The target is a protein from a Bacteroidota bacterium that contains a MerR-type helix-turn-helix domain, and the sequence used here may be just one domain of it.

Target sequence: MPSTKRYYTLSEIATLLHVPEYQARRWVRLFLALPPRKMYRIPAESLPLLQKVRTGVYVHRLRGQELRAFVEGKANLPTAVDYPTLLRTLLAEIEACLKELGDPPLKEP

Starting binder, an 82-residue minibinder: SSVKKLMKLVKKALIKFLKEFKKLMKKKGNASPKEKKKIKRAIDRKAMIKARIVAFEEVAKGDKEMSDFFKELIEMIDAVKN

Backbone model:
């Protein structure tokens, strides 16, 4: 029996993936065989693939053919997670963002 | 251990970021154009931090302590409204 599939908009995908909409649009365009549109209808079944893209980008820092190979299950990546590296990366990102919040006004008369 | 020390540092940094984020969000109603730009950027930064932590939690599922740690950070972020 065929299953009924739900579709998402690009905005909904960006929300579910917790990424900016422009990044979700890029990933949809690069990894899903959908023509460019004003209003994407992204099959819900595509969400696991897009989550794998996110892992490749954020955890493994992959791009281009290496990212595609990973997403398609053709890459042999290390199975051990290097937690110190992940934590240092996260710490550096948070500290950079915190510094941005603390910047003073440029000038006062 | 090195991992445990890094976990503590990350959590402390996140607490501080969220504290400053909340202060900035209180200015929304009276924000100048410059402050509105800063607010939008801060919202984007919070979203990017969460996206990274979500991705880390997904690869950490085989390690309960690390998975629980990342879930705690996500809950902390989600508790703070934009």
């Amino acid at each position: 029996m065929p299953s009924t599939k739900r579709y998402y908009t690009l905005s909904e995908i960006a929300t579910l993936l917790h990424v900016p909409e422009y990044q979700a649009r890029r990933w949809v365009r690069l990894f899903l065989a959908l023509p460019p549109r004003k209003m994407y209808r992204i099959p819900a079944e595509s969400l696991p693939l897009l989550q794998k893209v996110r892992t490749g980008v954020y955890v493994h820092r992959l791009r281009g053919q290496e990212l595609r190979a990973f997403v398609e299950g053709k890459a042999n990546l290390p199975t051990a997670v290097d937690y110190p590296t992940l934590l240092r990366t996260l710490l550096a990102e948070i500290e950079a963002c915190l510094k941005e919040l603390g910047d003073p006004p440029l000038k006062e008369p | 251990s090195s991992v445990k020390k890094l976990m503590k540092l990350v959590k402390k940094a996140l607490i501080k970021f969220l504290k400053e984020f909340k202060k900035l969000m209180k200015k929304k109603g009276n924000a100048s154009p410059k402050e509105k730009k800063k607010i939008k950027r801060a919202i984007d930064r919070k979203a990017m931090i969460k996206a990274r932590i979500v991705a880390f939690e997904e690869v950490a599922k085989g390690d309960k302590e690390m998975s629980d740690f990342f879930k705690e950070l996500i809950e902390m972020i989600d508790a703070v409204k934009n």

The site includes a largely hydrophobic helical stretch of the target from Tyr83 to Leu101, a neighbouring patch around Arg54, Tyr58 and Val59, and the segment from Leu17 to Tyr22. All structures and binding changes described here are computed, with none measured in a laboratory.

Does changing alanine 51 to leucine, in the binder's second helix, leave binding intact?

Prediction: Yes, essentially untouched. Alanine lies against the target's His18 and Tyr58, while leucine keeps Tyr58 and trades His18 for Val19. There seems to be room for a larger side chain, but no reward for it. The starting binder remains the best design so far.

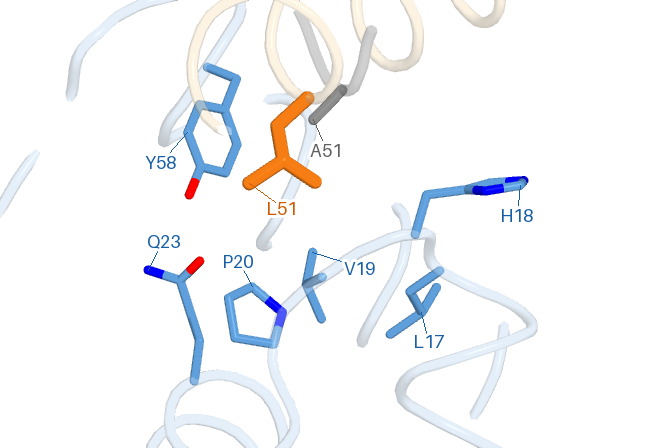
Alanine 51 to leucine near the target's His18, Val19 and Tyr58, with the old side chain gray, the new one orange and target residues blue. In every panel, a dashed line is a polar contact in that particular model; the text goes by what most predictions agree on, which may be fewer bonds.

How is binding affected by lysine 16 to glutamate in the first helix, together with lysine 38 to histidine in the second?

Prediction: It isn't, really, and neither mutation is kept. Glu16 only grazes the target's Leu98, on which lysine rested. His38 preserves the hydrogen bond to the backbone of target Leu101 and also reaches Pro105, so histidine can apparently do this lysine's job.

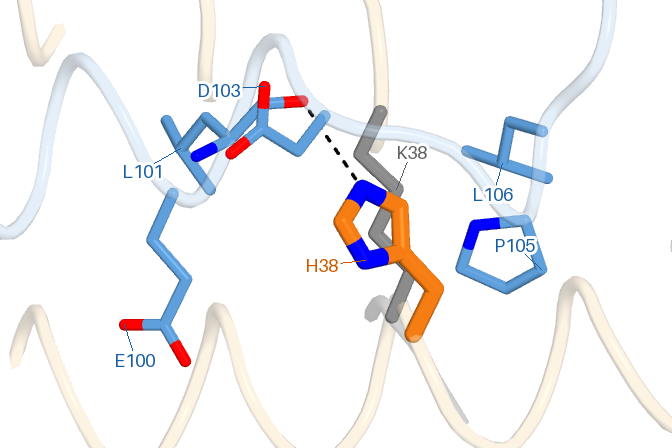
Lysine 38 to histidine, with the target's Glu100, Leu101 and Pro105.

Is the mutant with leucine 6 to isoleucine and alanine 51 to lysine expected to be the better binder?

Prediction: No, it is comparable and is set aside. In the first helix, Ile6 meets the same target residues as leucine: Pro84, Leu87 and Arg88. Lys51 leaves the target's His18 and lays its long chain along Val19, Pro20 and Tyr58, so this position seems to accept charge as well as bulk.

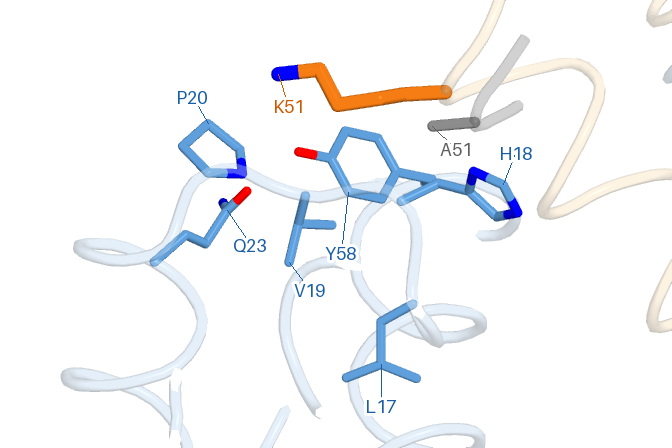
Alanine 51 to lysine, with the target's His18, Val19, Pro20 and Tyr58.

Does binding survive phenylalanine 17 to tryptophan plus phenylalanine 21 to tyrosine, both in the first helix?

Prediction: Yes, virtually unchanged, so the best design so far stands. Trp17 covers the target's Cys97, Leu98 and Leu101 just as phenylalanine does, and binder residue 21 only brushes Leu101 with either ring. The larger aromatics find no new partners.

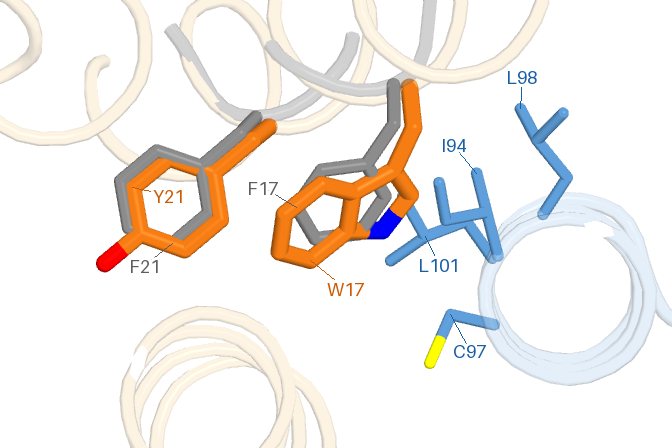
Phenylalanine 17 to tryptophan and phenylalanine 21 to tyrosine, beside the target's Cys97, Leu98 and Leu101.

What happens to binding with leucine 6 to glutamate and alanine 51 to leucine?

Prediction: Very little, and the pair is dropped. Glu6 gives up the target's Pro84 but stays against Leu87 and forms a salt bridge with Arg88, perhaps offsetting the lost hydrophobic contact. Leu51 again moves off target His18, this time touching Val19, Arg54 and Tyr58.

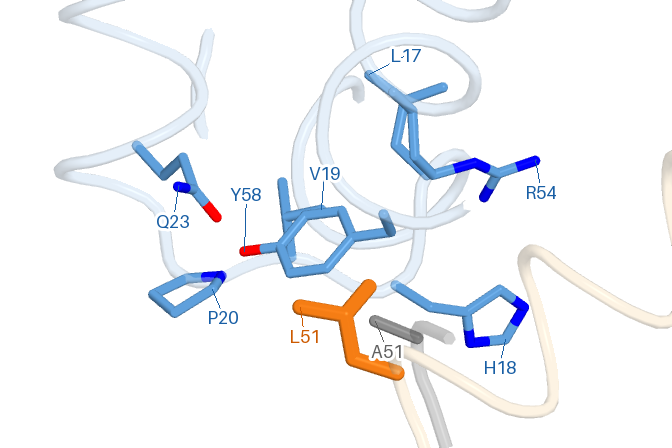
Alanine 51 to leucine, with the target's His18, Val19, Arg54 and Tyr58.

Do valine 3 to serine and phenylalanine 17 to tyrosine make a better binder?

Prediction: No, a similar one, which is not adopted. Near the start of the first helix, serine loosens valine's contact with the target's Pro84. Tyr17 retains the old ring's partners and adds target Ile94, so a hydroxyl appears acceptable on this hydrophobic patch.

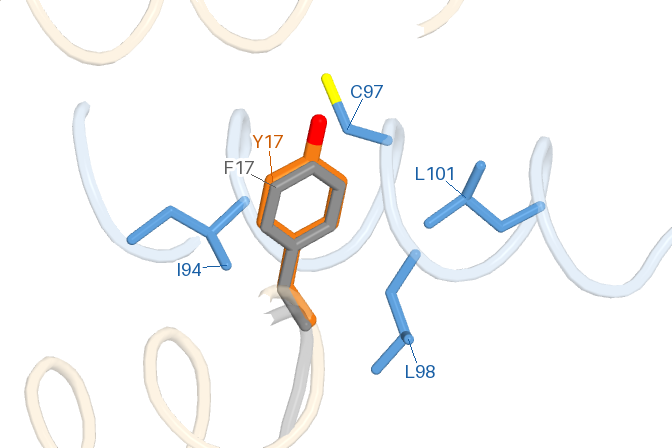
Phenylalanine 17 to tyrosine, with the target's Ile94, Cys97, Leu98 and Leu101.

Is binding preserved by phenylalanine 17 to tryptophan with aspartate 63 to leucine, in the loop before the third helix?

Prediction: No, it is severely impaired, and the mutant is rejected. The binder shifts on the target, leaving Trp17 with Leu101 but without Cys97 or Leu98. Leu63 still touches target Tyr83, as aspartate did. Since Trp17 was tolerated earlier, suspicion falls on the loop, whose shape aspartate may help to set, though this pair cannot prove it.

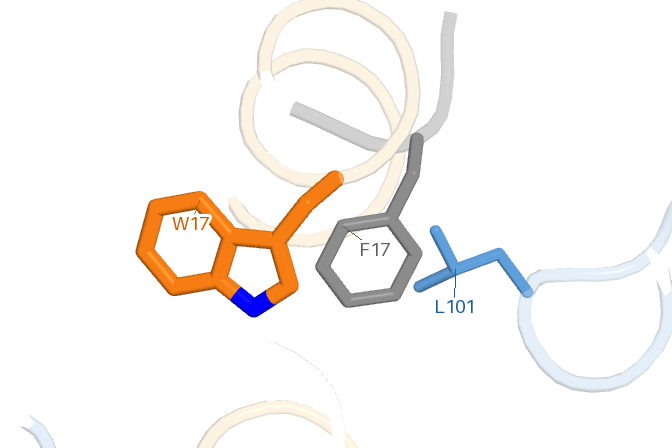
Phenylalanine 17 to tryptophan near the target's Leu101, with the old binder laid onto the new pose.

How does binding respond to leucine 9 to alanine in the first helix?

Prediction: Hardly at all, and leucine stays. Alanine still reaches the target's Leu91, which suggests that the rest of leucine's side chain contributes little.

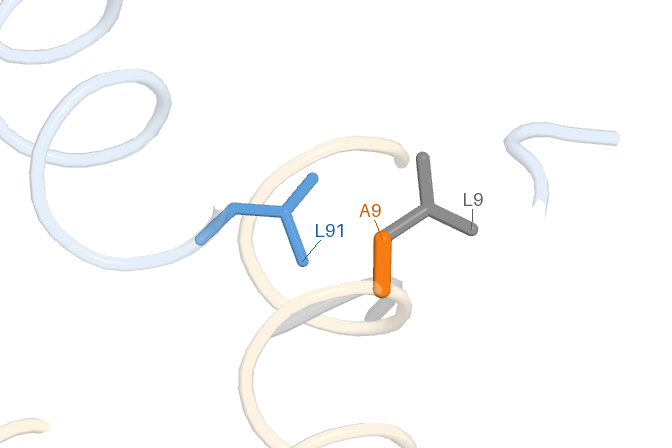
Leucine 9 to alanine, beside the target's Leu91.

Is the mutant with phenylalanine 56 to tyrosine and alanine 60 to serine, both late in the second helix, the better binder?

Prediction: Yes, it is better, and becomes the best design so far. Tyr56 keeps phenylalanine's packing against the target's Val59, Leu86 and Leu90 and adds a hydrogen bond to the Leu86 backbone. Ser60 sits on target Tyr83 as alanine did, and now hydrogen-bonds to it. Adding hydroxyls without sacrificing packing plausibly explains the gain, but their separate shares are unknown.

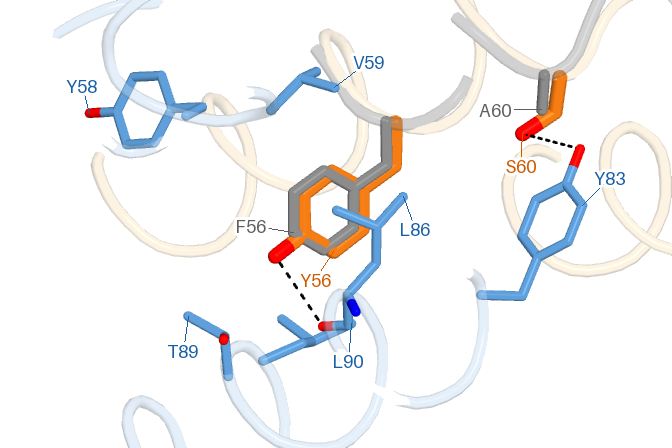
Phenylalanine 56 to tyrosine and alanine 60 to serine, with the target's Val59, Tyr83, Leu86 and Leu90.

Does binding hold up under valine 10 to threonine in the first helix and methionine 48 to glutamate in the second?

Prediction: Yes, and it improves, so both are carried forward. Thr10 keeps the target's Leu90 but loses valine's contacts with Leu87 and Leu91. Glu48 touches target Pro20, as methionine did, and gains a hydrogen bond to Tyr22, although it lies near the like-charged Glu93. Binder Ser60 loses its hydrogen bond in this model. The bond to Tyr22 is an appealing explanation, but neither mutation is tested alone.

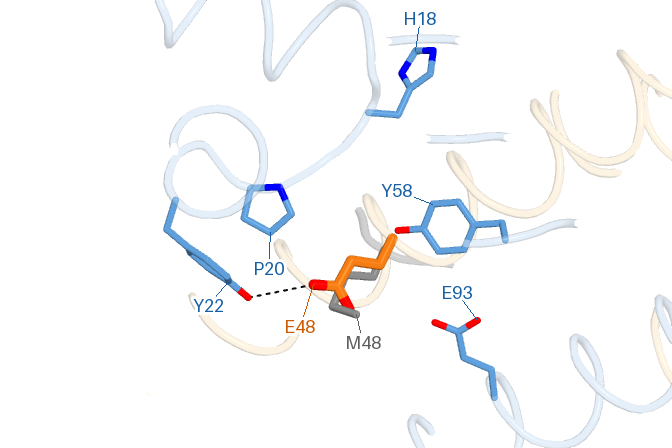
Methionine 48 to glutamate, with the target's Pro20, Tyr22 and Glu93.

What does phenylalanine 69 to tyrosine, in the third helix, do to binding?

Prediction: Nothing much, and it is not retained. Tyrosine settles against the target's Leu87, which phenylalanine only skims, but the hydroxyl finds no hydrogen-bond partner on the target.

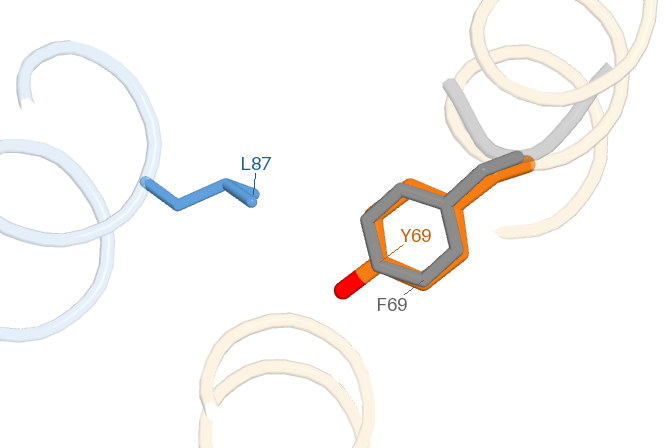
Phenylalanine 69 to tyrosine, beside the target's Leu87.

Does lysine 16 to glutamate, combined with glutamate 58 to proline in the second helix, give a stronger binder?

Prediction: No, a far weaker one, which is discarded. Residue 16 rests on the target's Leu98 either way, but Pro58 loses glutamate's salt bridge to target Arg54. Proline also lacks the backbone NH that a helix uses for hydrogen bonding. With Glu16 tolerated in an earlier mutant, proline is the likelier cause.

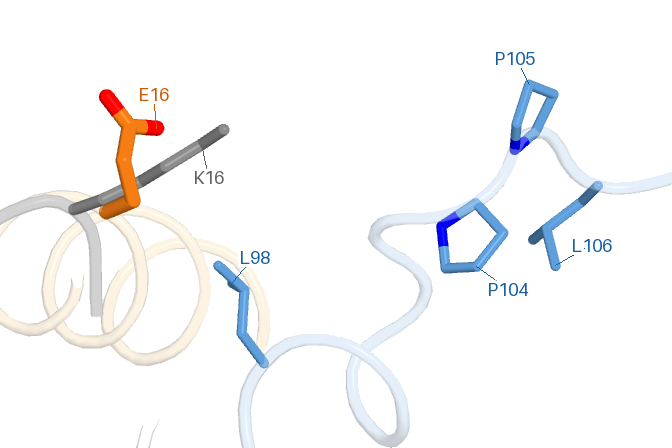
Lysine 16 to glutamate, with the target's Leu98, Pro104, Pro105 and Leu106.

Do methionine 7 to aspartate and leucine 9 to isoleucine leave binding intact?

Prediction: Yes, about as it was, and neither is kept. Asp7 has only a faint contact with the target's Leu87, where methionine packed, while Ile9 takes over leucine's place on Leu91. This part of the first helix seems forgiving.

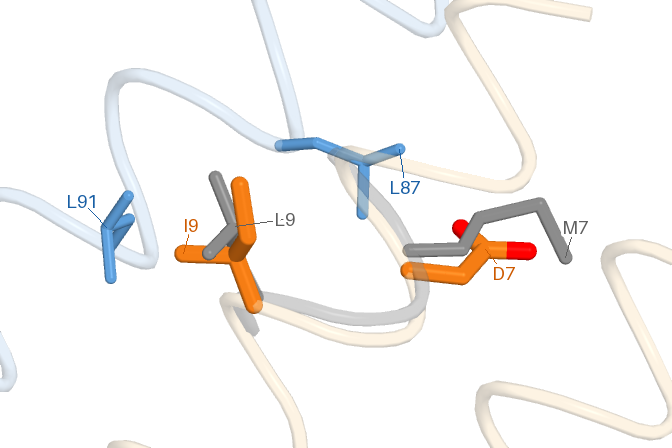
Methionine 7 to aspartate and leucine 9 to isoleucine, with the target's Leu87 and Leu91.

How is binding affected by phenylalanine 17 to glutamate together with tyrosine 56 to alanine?

Prediction: Very negatively, so both rings stay. Glu17 still reaches the target's Cys97, Leu98 and Leu101, and adds Ile94, but puts a charge on a hydrophobic surface. Ala56 touches only target Leu86, giving up Val59, Leu90 and the backbone hydrogen bond. Either mutation could account for the loss.

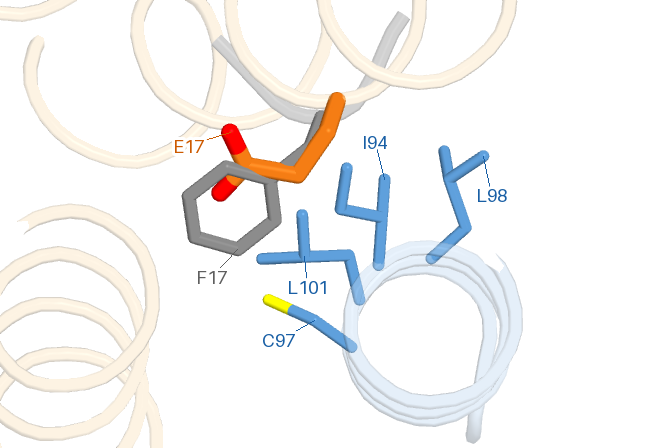
Phenylalanine 17 to glutamate, with the target's Ile94, Cys97, Leu98 and Leu101.

Is the serine 1 to glutamine mutant the better binder?

Prediction: No, the two are comparable, and serine remains. Neither side chain makes lasting contact with the target from this end of the binder.

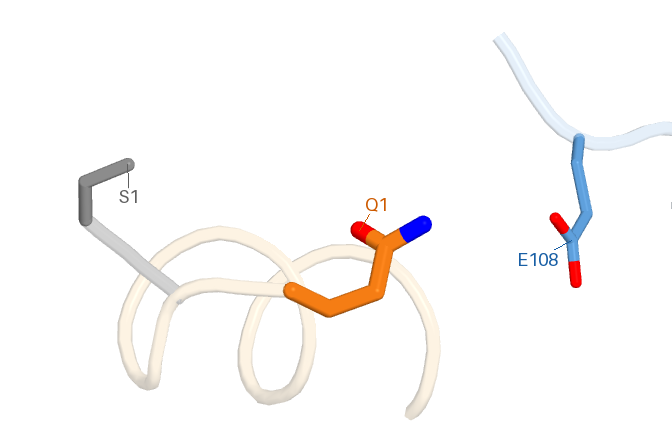
Serine 1 to glutamine, with the target's Glu108 and the old binder laid onto the new pose.

Does binding withstand aspartate 44 to leucine in the second helix?

Prediction: Yes, and it gets better, making this the best design so far. Aspartate scarcely reaches the target's Pro20 and Tyr22, whereas leucine packs against both. These rings probably suit a hydrophobic neighbour better than a carboxylate, and here the gain belongs to a single mutation.

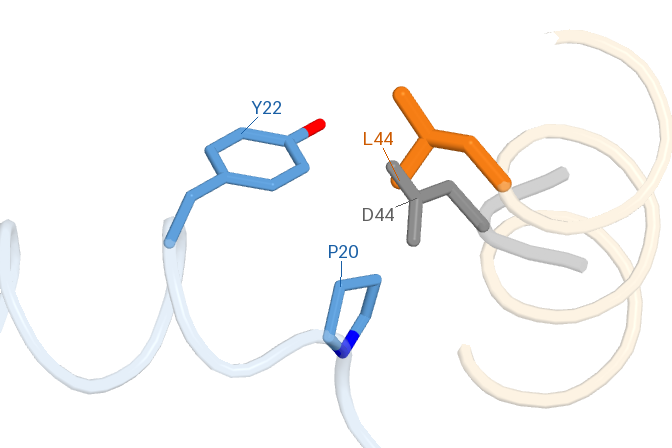
Aspartate 44 to leucine, beside the target's Pro20 and Tyr22.

How does binding fare with isoleucine 49 to aspartate and alanine 55 to aspartate, both in the second helix?

Prediction: Far worse, and the pair is rejected. Ile49 sits on the target's Glu93, Ile94 and Cys97, and Ala55 on Arg54 and Tyr58. The aspartates lose this packing and the binder shifts, breaking its Lys38 hydrogen bond and Arg41 salt bridge. Burying carboxylates is probably costly, especially near target Glu93, though the blame cannot be divided.

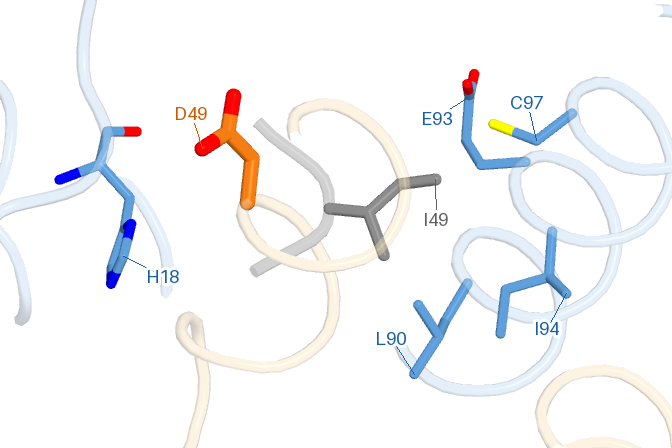
Isoleucine 49 to aspartate, with the target's His18, Glu93, Ile94 and Cys97.

Does alanine 55 to asparagine, by itself, make a better binder?

Prediction: No, a much worse one, so alanine is retained. Asparagine keeps the contacts with the target's Arg54 and Tyr58 and even hydrogen-bonds to Arg54. However, binder Ala51 loses target Val19 and Tyr58, and binder Leu44 loses Pro20. A larger polar side chain may disturb the close fit here, which would also agree with the Asp55 mutant.

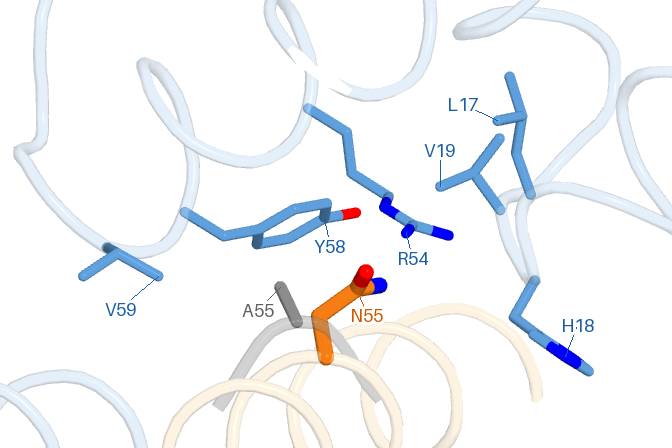
Alanine 55 to asparagine, with the target's Val19, Arg54 and Tyr58.

The best design overall carries valine 10 to threonine, aspartate 44 to leucine, methionine 48 to glutamate, phenylalanine 56 to tyrosine and alanine 60 to serine. It is predicted to bind far better than the starting binder, with a confidently modelled interface in which Ser60 again hydrogen-bonds to the target's Tyr83.

Final sequence: SSVKKLMKLTKKALIKFLKEFKKLMKKKGNASPKEKKKIKRAILRKAEIKARIVAYEEVSKGDKEMSDFFKELIEMIDAVKN

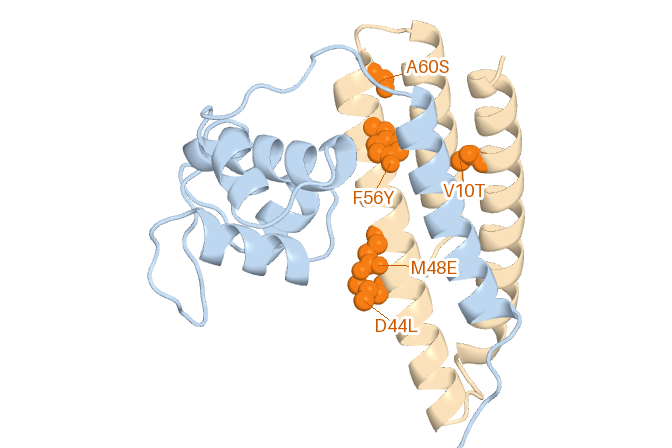
The whole final complex, with the target pale blue, the binder pale orange and the side chains that differ from the start as orange spheres.

So what does this target want? The predictions favor hydrophobic cover for its long helix: an aromatic at binder position 17 over Cys97, Leu98 and Leu101, isoleucine at 49 over Ile94, and tyrosine at 56 against Leu86 and Leu90. They favor leucine at 44 against the target's Pro20 and Tyr22, and a small alanine at 55. Serine at 60, glutamate at 48 and threonine at 10 are favored too, though only as members of pairs. The modelled salt bridges join binder Arg41 and Arg45 to target Glu100, binder Arg52 to target Glu93, and binder Glu58 to target Arg54.

Binder positions 1, 3, 6, 7, 9, 51 and 69 appear tolerant. The predictions argue against asparagine at 55 and, from paired mutations, against acidic residues at 17, 49 or 55, alanine at 56, proline at 58 and leucine at 63. They favor a new hydrogen bond only where the surrounding packing is largely preserved.